A binder for this site on a chemoreceptor zinc-binding domain-containing protein had to satisfy two kinds of chemistry at once. The largely helical surface placed charged side chains beside aliphatic and aromatic ones, so covering the nonpolar groups risked taking water away from charges that would then need partners. Both the structures described here and every effect on binding were computed by a predictive model, not measured.

Target sequence: MKPATEEVLRLRRLWNAHIHSPSPVGGGDPREQEVALYASWIGSVVEVALRGGYLDRNLATMVETRRNEGNERVFRAAGELGEPVRSYVARLIAIEDLLAQLPVK

Starting antibody Fv: VH: EVQLVQSGAEVKKPGSSVKVSCKASGYTSTPQFIHWVRQAPGQGLEWIGDIAMYIGYTKYNQKFKDRATLTVDKSTSTAYMELSSLRSEDTAVYYCARFPSGFTGYGLDVWGQGTLVTVSS VL: DIQMTQSPSSVSASVGDRVTITCKASQSIDDYLAWYQQKPGKSPKLLIYKADDLKSGVPSRFSDSGSGTDFTLTISSLQPEDFATYFCQQSYDDPWTFGGGTKVEIK

In silico complex, binder last:
Amino acid sequence: MKPATEEVLRLRRLWNAHIHSPSPVGGGDPREQEVALYASWIGSVVEVALRGGYLDRNLATMVETRRNEGNERVFRAAGELGEPVRSYVARLIAIEDLLAQLPVK
Amino acid sequence: EVQLVQSGAEVKKPGSSVKVSCKASGYTSTPQFIHWVRQAPGQGLEWIGDIAMYIGYTKYNQKFKDRATLTVDKSTSTAYMELSSLRSEDTAVYYCARFPSGFTGYGLDVWGQGTLVTVSS
Amino acid sequence: DIQMTQSPSSVSASVGDRVTITCKASQSIDDYLAWYQQKPGKSPKLLIYKADDLKSGVPSRFSDSGSGTDFTLTISSLQPEDFATYFCQQSYDDPWTFGGGTKVEIK
Repeated sequence: MKPATEEVLRLRRLWNAHIHSPSPVGGGDPREQEVALYASWIGSVVEVALRGGYLDRNLATMVETRRNEGNERVFRAAGELGEPVRSYVARLIAIEDLLAQLPVK
Repeated sequence: EVQLVQSGAEVKKPGSSVKVSCKASGYTSTPQFIHWVRQAPGQGLEWIGDIAMYIGYTKYNQKFKDRATLTVDKSTSTAYMELSSLRSEDTAVYYCARFPSGFTGYGLDVWGQGTLVTVSS
Repeated sequence: DIQMTQSPSSVSASVGDRVTITCKASQSIDDYLAWYQQKPGKSPKLLIYKADDLKSGVPSRFSDSGSGTDFTLTISSLQPEDFATYFCQQSYDDPWTFGGGTKVEIK
């Protein structure tokens, strides 16, 4: 792993805090599944980005495509499920925002 | 607890291909990397590459880039390593190993039992 | 590629001896170093990661030191179960590379 930028260090701190918190989703409810899919996608992209210390072009395209689609379905699911799911999604959104700020190489 | 179970030993002829499987159990929705490492008899360890289990994103050691293919089947939590155009010097024990989620700098903390691949005429 | 040079290649020692294994990187790898133990016929086992953090369940007689390019693994009082080959490994840059190994033999 290369020396980290401030954005990468901040992302790593938020991601580490997130994965050590209990997941409020894991049942068969379609709304919980929607949130879990988002969490899985975020986690996969974050882990790849943290390994490299940057977004490569393919990864940056994945992030841009996902952000253009928006998070309406996830927001709706979180709103219907309430806490603690709403706060959980809010943290994932903050992580996604930091991810989008990483250098692209 | 996470365990990695690999497919059995293989004997191959030069020029053929081998596909080794690595089934993971105990996985959650948290993404993880599976790494592939080989060890020729009496030799050290050589990194082949890794794959992100959820999105299938791969990185390869340039030495193997043209011959190695890493894939995953998320539905069965199974990673695969295929090595083509086999030569006698590819005779080795092939390991899969897990890099835990969260932080770079952790080592490979769970290893499969190894798969002996023997390439001979 | 970052070359990891490990020494000695083997050592013969008695139970209770202090054993020191050295690993040198061809460029700075900061603290992105791990140590593994491998017994004959078995998979490698992680001992130490991030240069100085012991894996849970690893005996306290194992320690390491160093940063940058020079690293050591020390077994403060060798036990019979410590007969094995030890590898260092850098995770600083691709490809990940391993040292050549040190075989520790009990007299």

Residues are numbered sequentially along each chain, without an antibody numbering scheme. Those labelled heavy or light belong to the binder.

At the start, target Arg51 formed salt bridges with heavy Asp50 and light Asp94 and lay against heavy Phe33 and light Trp96. CDR-H2 covered target residues between Ser40 and Met62, CDR-H3 reached target Arg12, Asn16 and Glu47, and the light chain met the target's N-terminus. Each variant was made from, and compared with, the best design so far, called the reference.

## Variant 1: heavy Gly102→Val

With heavy Gly102→Val in CDR-H3, the modelled interface improved. Glycine had offered only a backbone hydrogen bond to target Glu47. Valine kept that bond and laid its side chain against target Leu50 and Arg51, probably covering surface that glycine had left bare. Nearby, heavy Ser101 gained a hydrogen bond to target Glu47 and heavy Phe103 reached target Ile19, although light Tyr92 left target Met1. This variant became the reference.

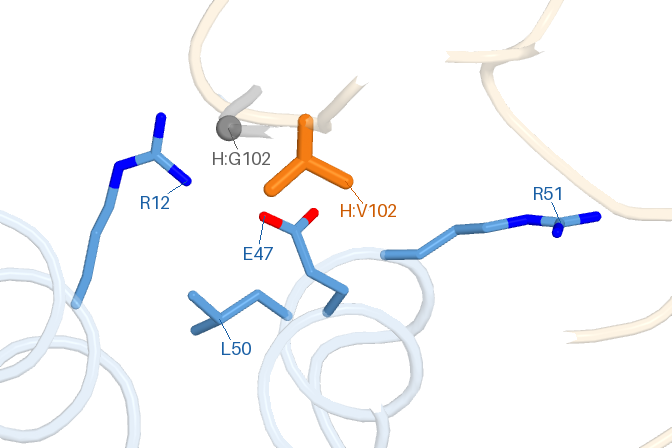
Heavy Gly102→Val, with the old binder laid onto the new pose, showing the old residue in gray, the new in orange and target Arg12, Glu47, Leu50 and Arg51 in blue. Here and below, any dashes link polar atoms that lie close in one sampled model; only those that persist from model to model count as bonds in the text.

## Variant 2: heavy Phe103→Asp

The modelled interface deteriorated with heavy Phe103→Asp. This CDR-H3 ring had rested against target Arg12, Trp15, Asn16, Ile19 and Leu50. Aspartate instead made a salt bridge with Arg12 and a hydrogen bond to Asn16. These apparently did not repay the lost packing and the cost of desolvating a carboxylate, so phenylalanine stayed.

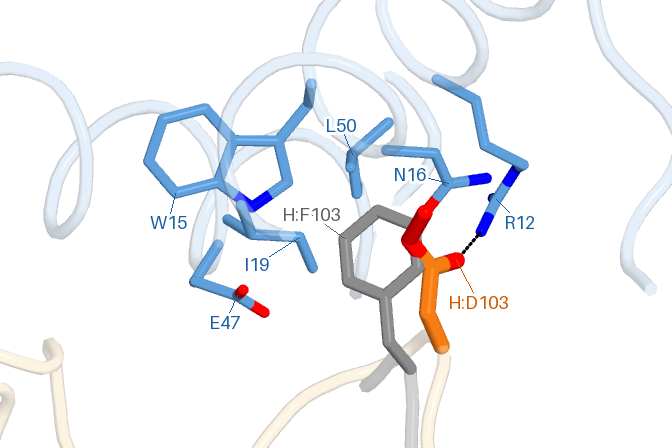
Heavy Phe103→Asp beside target Arg12, Trp15, Asn16 and Ile19.

## Variant 3: heavy Tyr57→Val

In CDR-H2, heavy Tyr57→Val caused the modelled interface to deteriorate. Tyrosine had stretched across target Val48, Asp56, Asn58, Leu59 and Met62, with a hydrogen bond to Asp56. Valine touched only Val48 and seemed too short to span the patch. Heavy Lys59 also came close to the like charge of target Arg51. The reference stood.

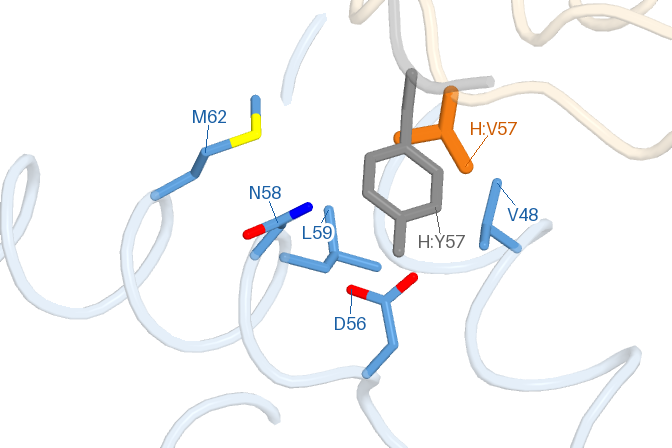
Heavy Tyr57→Val with target Val48, Asp56, Asn58, Leu59 and Met62.

## Variant 4: heavy Pro31→Thr

Heavy Pro31→Thr, in CDR-H1, improved the modelled interface. Neither residue made a persistent contact with the target, but heavy Phe33 gained packing against target Arg51, and heavy Tyr54 against target Trp41 and Ser44. Proline restricts the backbone, so its removal may have let neighboring residues settle. The mutation was carried forward.

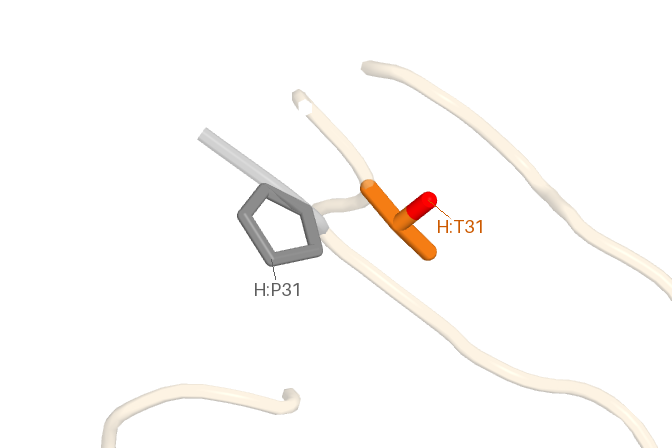
Heavy Pro31→Thr, with the old binder laid onto the new pose and no target residue near enough to draw.

## Variant 5: heavy Ser101→Tyr

After heavy Ser101→Tyr in CDR-H3, the modelled interface deteriorated sharply. Serine had formed a hydrogen bond to target Glu47. The variant could not be placed reliably on the target, so its contacts offered no explanation, although crowding by the large ring was plausible. Serine was retained.

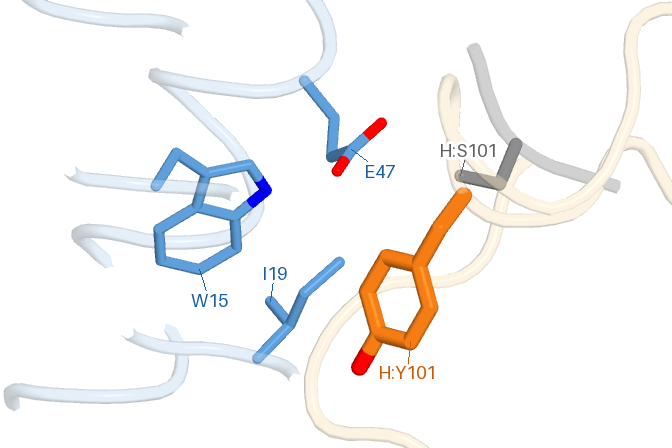
Heavy Ser101→Tyr near target Trp15, Ile19 and Glu47.

## Variant 6: heavy Tyr54→Phe

Removing a hydroxyl from CDR-H2 through heavy Tyr54→Phe improved the modelled interface. The ring kept its contacts with target Ser40, Trp41 and Ser44 and now reached Leu37, while heavy Ile55 met target Met62. The hydroxyl had made no hydrogen bond to the target, and a less polar side chain probably suited the leucine and tryptophan better. The new reference included this mutation.

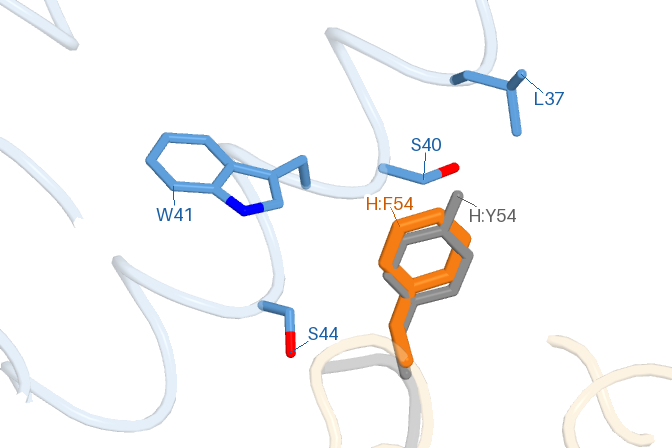
Heavy Tyr54→Phe with target Leu37, Ser40, Trp41 and Ser44.

## Variant 7: heavy Phe103→Trp

Heavy Phe103→Trp brought a large deterioration of the modelled interface. The indole still touched target Arg12, Trp15, Asn16 and Ile19, but not Leu50. The backbone of heavy Val102 also lost a hydrogen bond to target Arg12 that the reference had by then acquired, suggesting that the bulkier ring displaced the loop. The mutation was dropped.

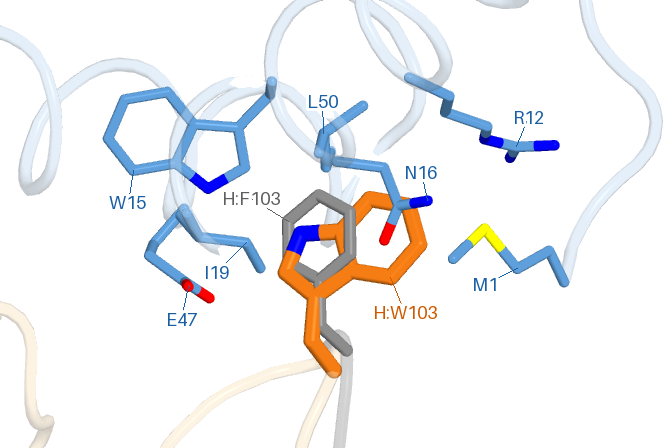
Heavy Phe103→Trp among target Arg12, Trp15, Asn16, Ile19 and Leu50.

## Variant 8: heavy Ser101→Lys

With heavy Ser101→Lys, the modelled interface deteriorated greatly. Lysine might have been expected to pair with target Glu47, yet it merely lay against that residue, without a salt bridge to replace serine's hydrogen bond. The backbone bond from heavy Val102 to target Arg12 disappeared too. Opposite charges evidently needed suitable geometry as well as proximity, and the reference was kept.

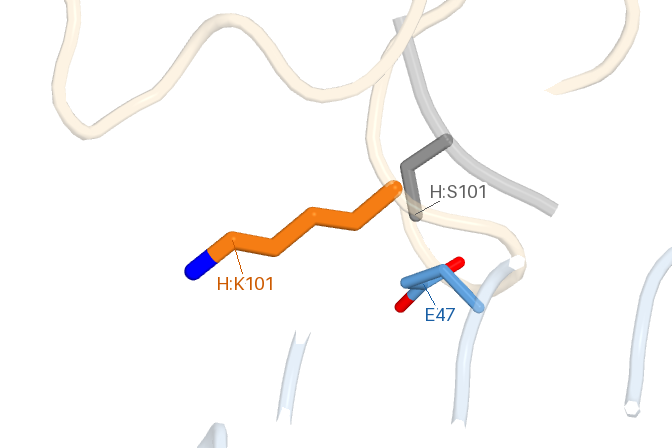
Heavy Ser101→Lys next to target Glu47.

## Variant 9: heavy Ser101→Arg

Heavy Ser101→Arg made the modelled interface deteriorate severely. Arginine touched target Ile19 and Glu47 but did not preserve the hydrogen bond. Heavy Val102 again lost its bond to target Arg12, heavy Phe33 left target Arg51, and heavy Phe54 left target Ser44. Such scattered losses suggested that the long side chain disturbed the seating of the heavy chain. Serine remained.

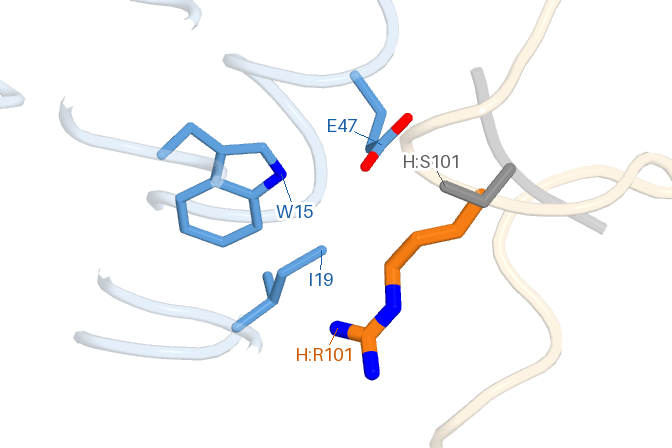
Heavy Ser101→Arg with target Trp15, Ile19 and Glu47.

## Variant 10: heavy Phe103→Ile

On introducing heavy Phe103→Ile, the modelled interface improved. Isoleucine held target Arg12, Trp15, Asn16 and Ile19 while giving up Leu50. Heavy Ile55 gained a backbone hydrogen bond to target Ser44, and heavy Tyr57 lost one to the backbone of target Leu59.

Tryptophan had touched the same residues as isoleucine with the opposite outcome, so losing Leu50 could not alone explain either result. Together with aspartate, the comparison pointed to a preference for a nonpolar side chain of moderate size. Isoleucine entered the reference.

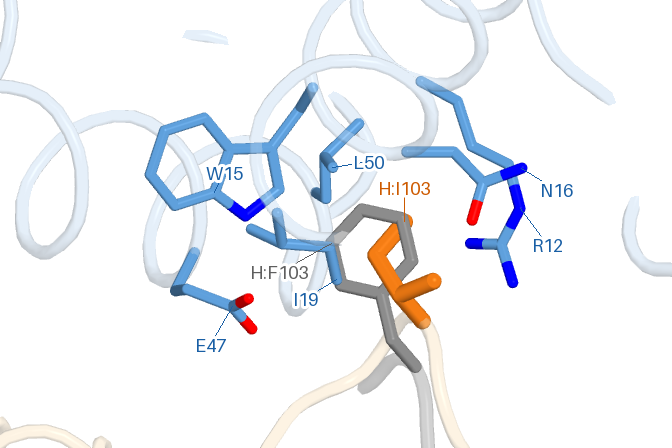
Heavy Phe103→Ile beside target Arg12, Trp15, Asn16, Ile19 and Leu50.

## Variant 11: heavy Asp50→Gln

When heavy Asp50→Gln removed a charge from CDR-H2, the modelled interface deteriorated steeply. The salt bridge to target Arg51 became a hydrogen bond. Heavy Phe33 lost contact with that arginine, heavy Ile55 lost its bond to target Ser44, and heavy Tyr57 left target Asn58. The short carboxylate may have positioned Arg51 as well as balancing its charge. Aspartate was kept.

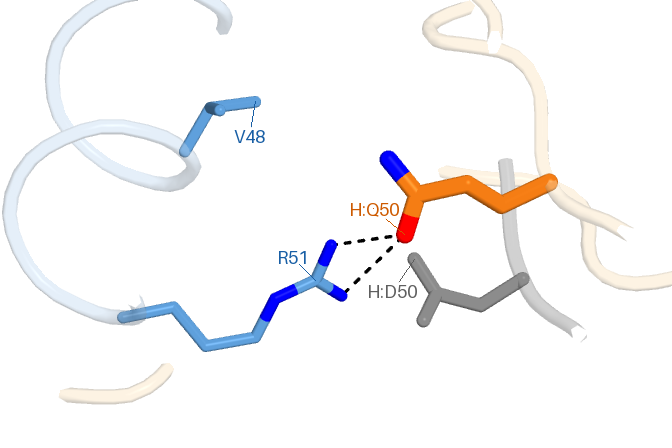
Heavy Asp50→Gln with target Val48 and Arg51.

## Variant 12: heavy Phe54→Val

Heavy Phe54→Val left the modelled interface essentially unchanged. In the current reference, phenylalanine lay against target Leu37, Ser40 and Trp41, whereas valine touched Ser40 and Ser44. The ring thus seemed dispensable, consistent with the earlier gain having come from removal of the hydroxyl. Phenylalanine stayed in the reference.

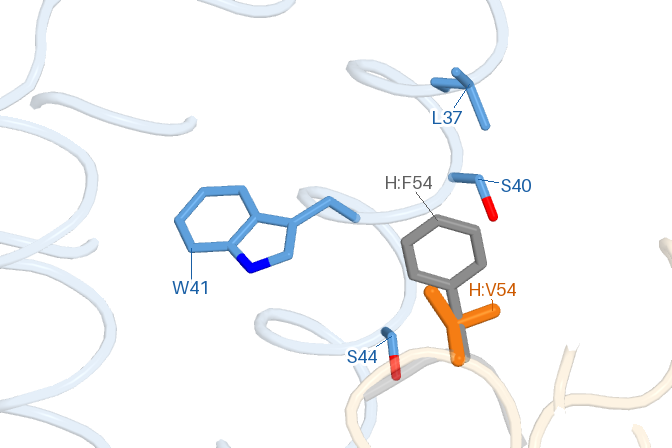
Heavy Phe54→Val near target Leu37, Ser40, Trp41 and Ser44.

## Variant 13: heavy Tyr57→Phe

With heavy Tyr57→Phe, the modelled interface held steady. The ring still covered target Val48, Asp56 and Leu59, but lost Asn58, Met62 and the hydrogen bond to Asp56. Heavy Ile55 shifted from target Met62 to Leu59. Set beside valine at heavy position 57, this implied that the ring's reach mattered more than its hydroxyl. Tyrosine was retained.

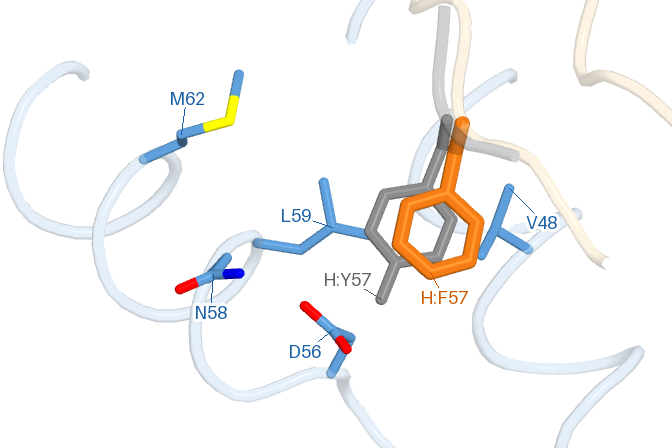
Heavy Tyr57→Phe with target Val48, Asp56, Asn58, Leu59 and Met62.

## Variant 14: heavy Gln32→Asn

Shortening a CDR-H1 amide by heavy Gln32→Asn made little difference to the modelled interface. Both side chains rested against target Glu47, a contact that apparently tolerated either length. The mutation was not carried forward.

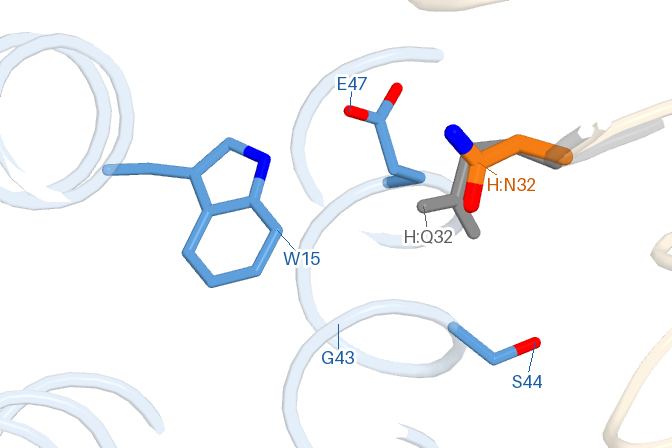
Heavy Gln32→Asn beside target Trp15, Gly43, Ser44 and Glu47.

## Variant 15: heavy Ser101→Tyr

Heavy Ser101→Tyr was made again, now alongside heavy Phe54 and Ile103, and the modelled interface deteriorated drastically. The ring lay against target Trp15, Ile19 and Glu47, but serine's hydrogen bond was gone, as was the bond from heavy Val102 to target Arg12. Lysine and arginine had shown the same losses, suggesting that bulk, whatever its charge, disrupted the loop's hydrogen bonding. The reference stood.

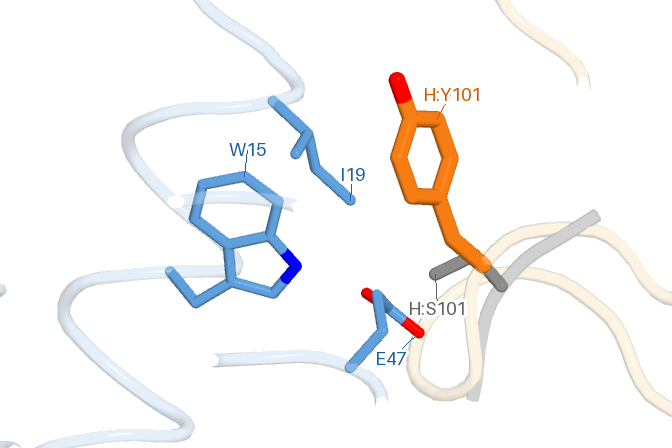
Heavy Ser101→Tyr among target Trp15, Ile19 and Glu47.

## Variant 16: light Tyr92→Gln

After light Tyr92→Gln in CDR-L3, the modelled interface was about the same. Tyrosine had contacted target Lys2 through packing and a backbone hydrogen bond, while glutamine only grazed target Met1. Heavy Lys59 gained a hydrogen bond to target Tyr54. Either this compensated or the lost contacts contributed little. The mutation was not kept.

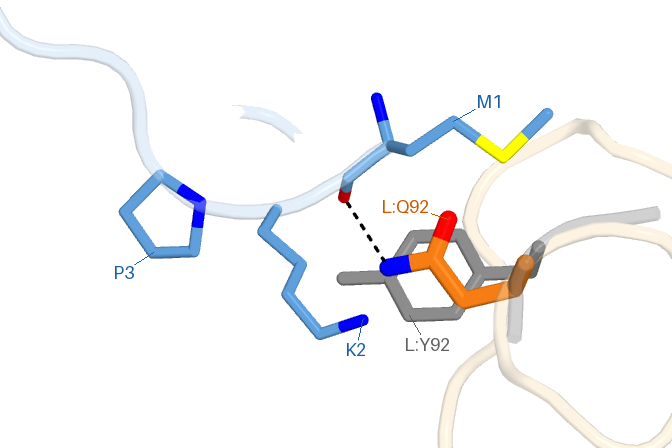
Light Tyr92→Gln with target Met1, Lys2 and Pro3.

## The resulting design

The best design overall was variant 10, carrying heavy Pro31→Thr/Tyr54→Phe/Gly102→Val/Phe103→Ile. Its modelled interface was greatly improved over the start and was predicted with confidence.

Final sequence: VH: EVQLVQSGAEVKKPGSSVKVSCKASGYTSTTQFIHWVRQAPGQGLEWIGDIAMFIGYTKYNQKFKDRATLTVDKSTSTAYMELSSLRSEDTAVYYCARFPSVITGYGLDVWGQGTLVTVSS VL: DIQMTQSPSSVSASVGDRVTITCKASQSIDDYLAWYQQKPGKSPKLLIYKADDLKSGVPSRFSDSGSGTDFTLTISSLQPEDFATYFCQQSYDDPWTFGGGTKVEIK

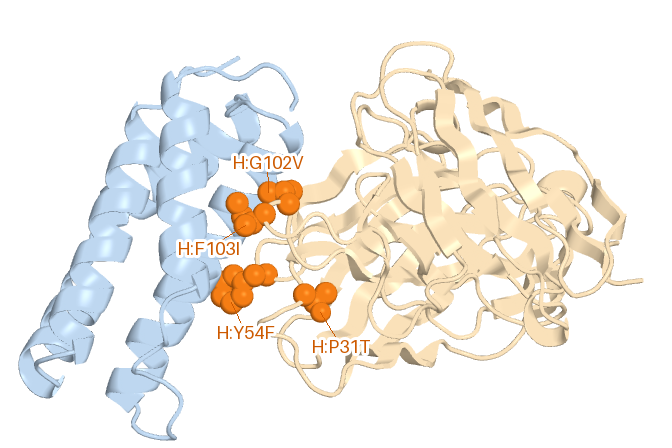
The final complex, with the target in pale blue, the binder in pale orange and side chains that differ from the start as orange spheres.

The predictions favored a binder organized around target Glu47 and Arg51. Arg51 was best met by a carboxylate at heavy position 50, accompanied by light Asp94 and the rings of heavy Phe33 and light Trp96, although these companions were never varied. In CDR-H3, they favored a small hydrogen-bonding serine at heavy 101 for target Glu47, valine at heavy 102 against target Leu50 and Arg51, and isoleucine at heavy 103 on the target helix bearing Trp15 and Ile19. In CDR-H2, they favored a nonpolar residue at heavy 54 and an aromatic ring at heavy 57, spanning target Val48 and Leu59. Threonine was preferred to proline at heavy 31, apparently indirectly, while heavy 32 and light 92 tolerated the changes tried.

The changes to avoid, by the same predictions, were a long or bulky residue at heavy 101, aspartate or tryptophan at heavy 103, a short side chain at heavy 57, and a neutral amide in place of the carboxylate facing target Arg51.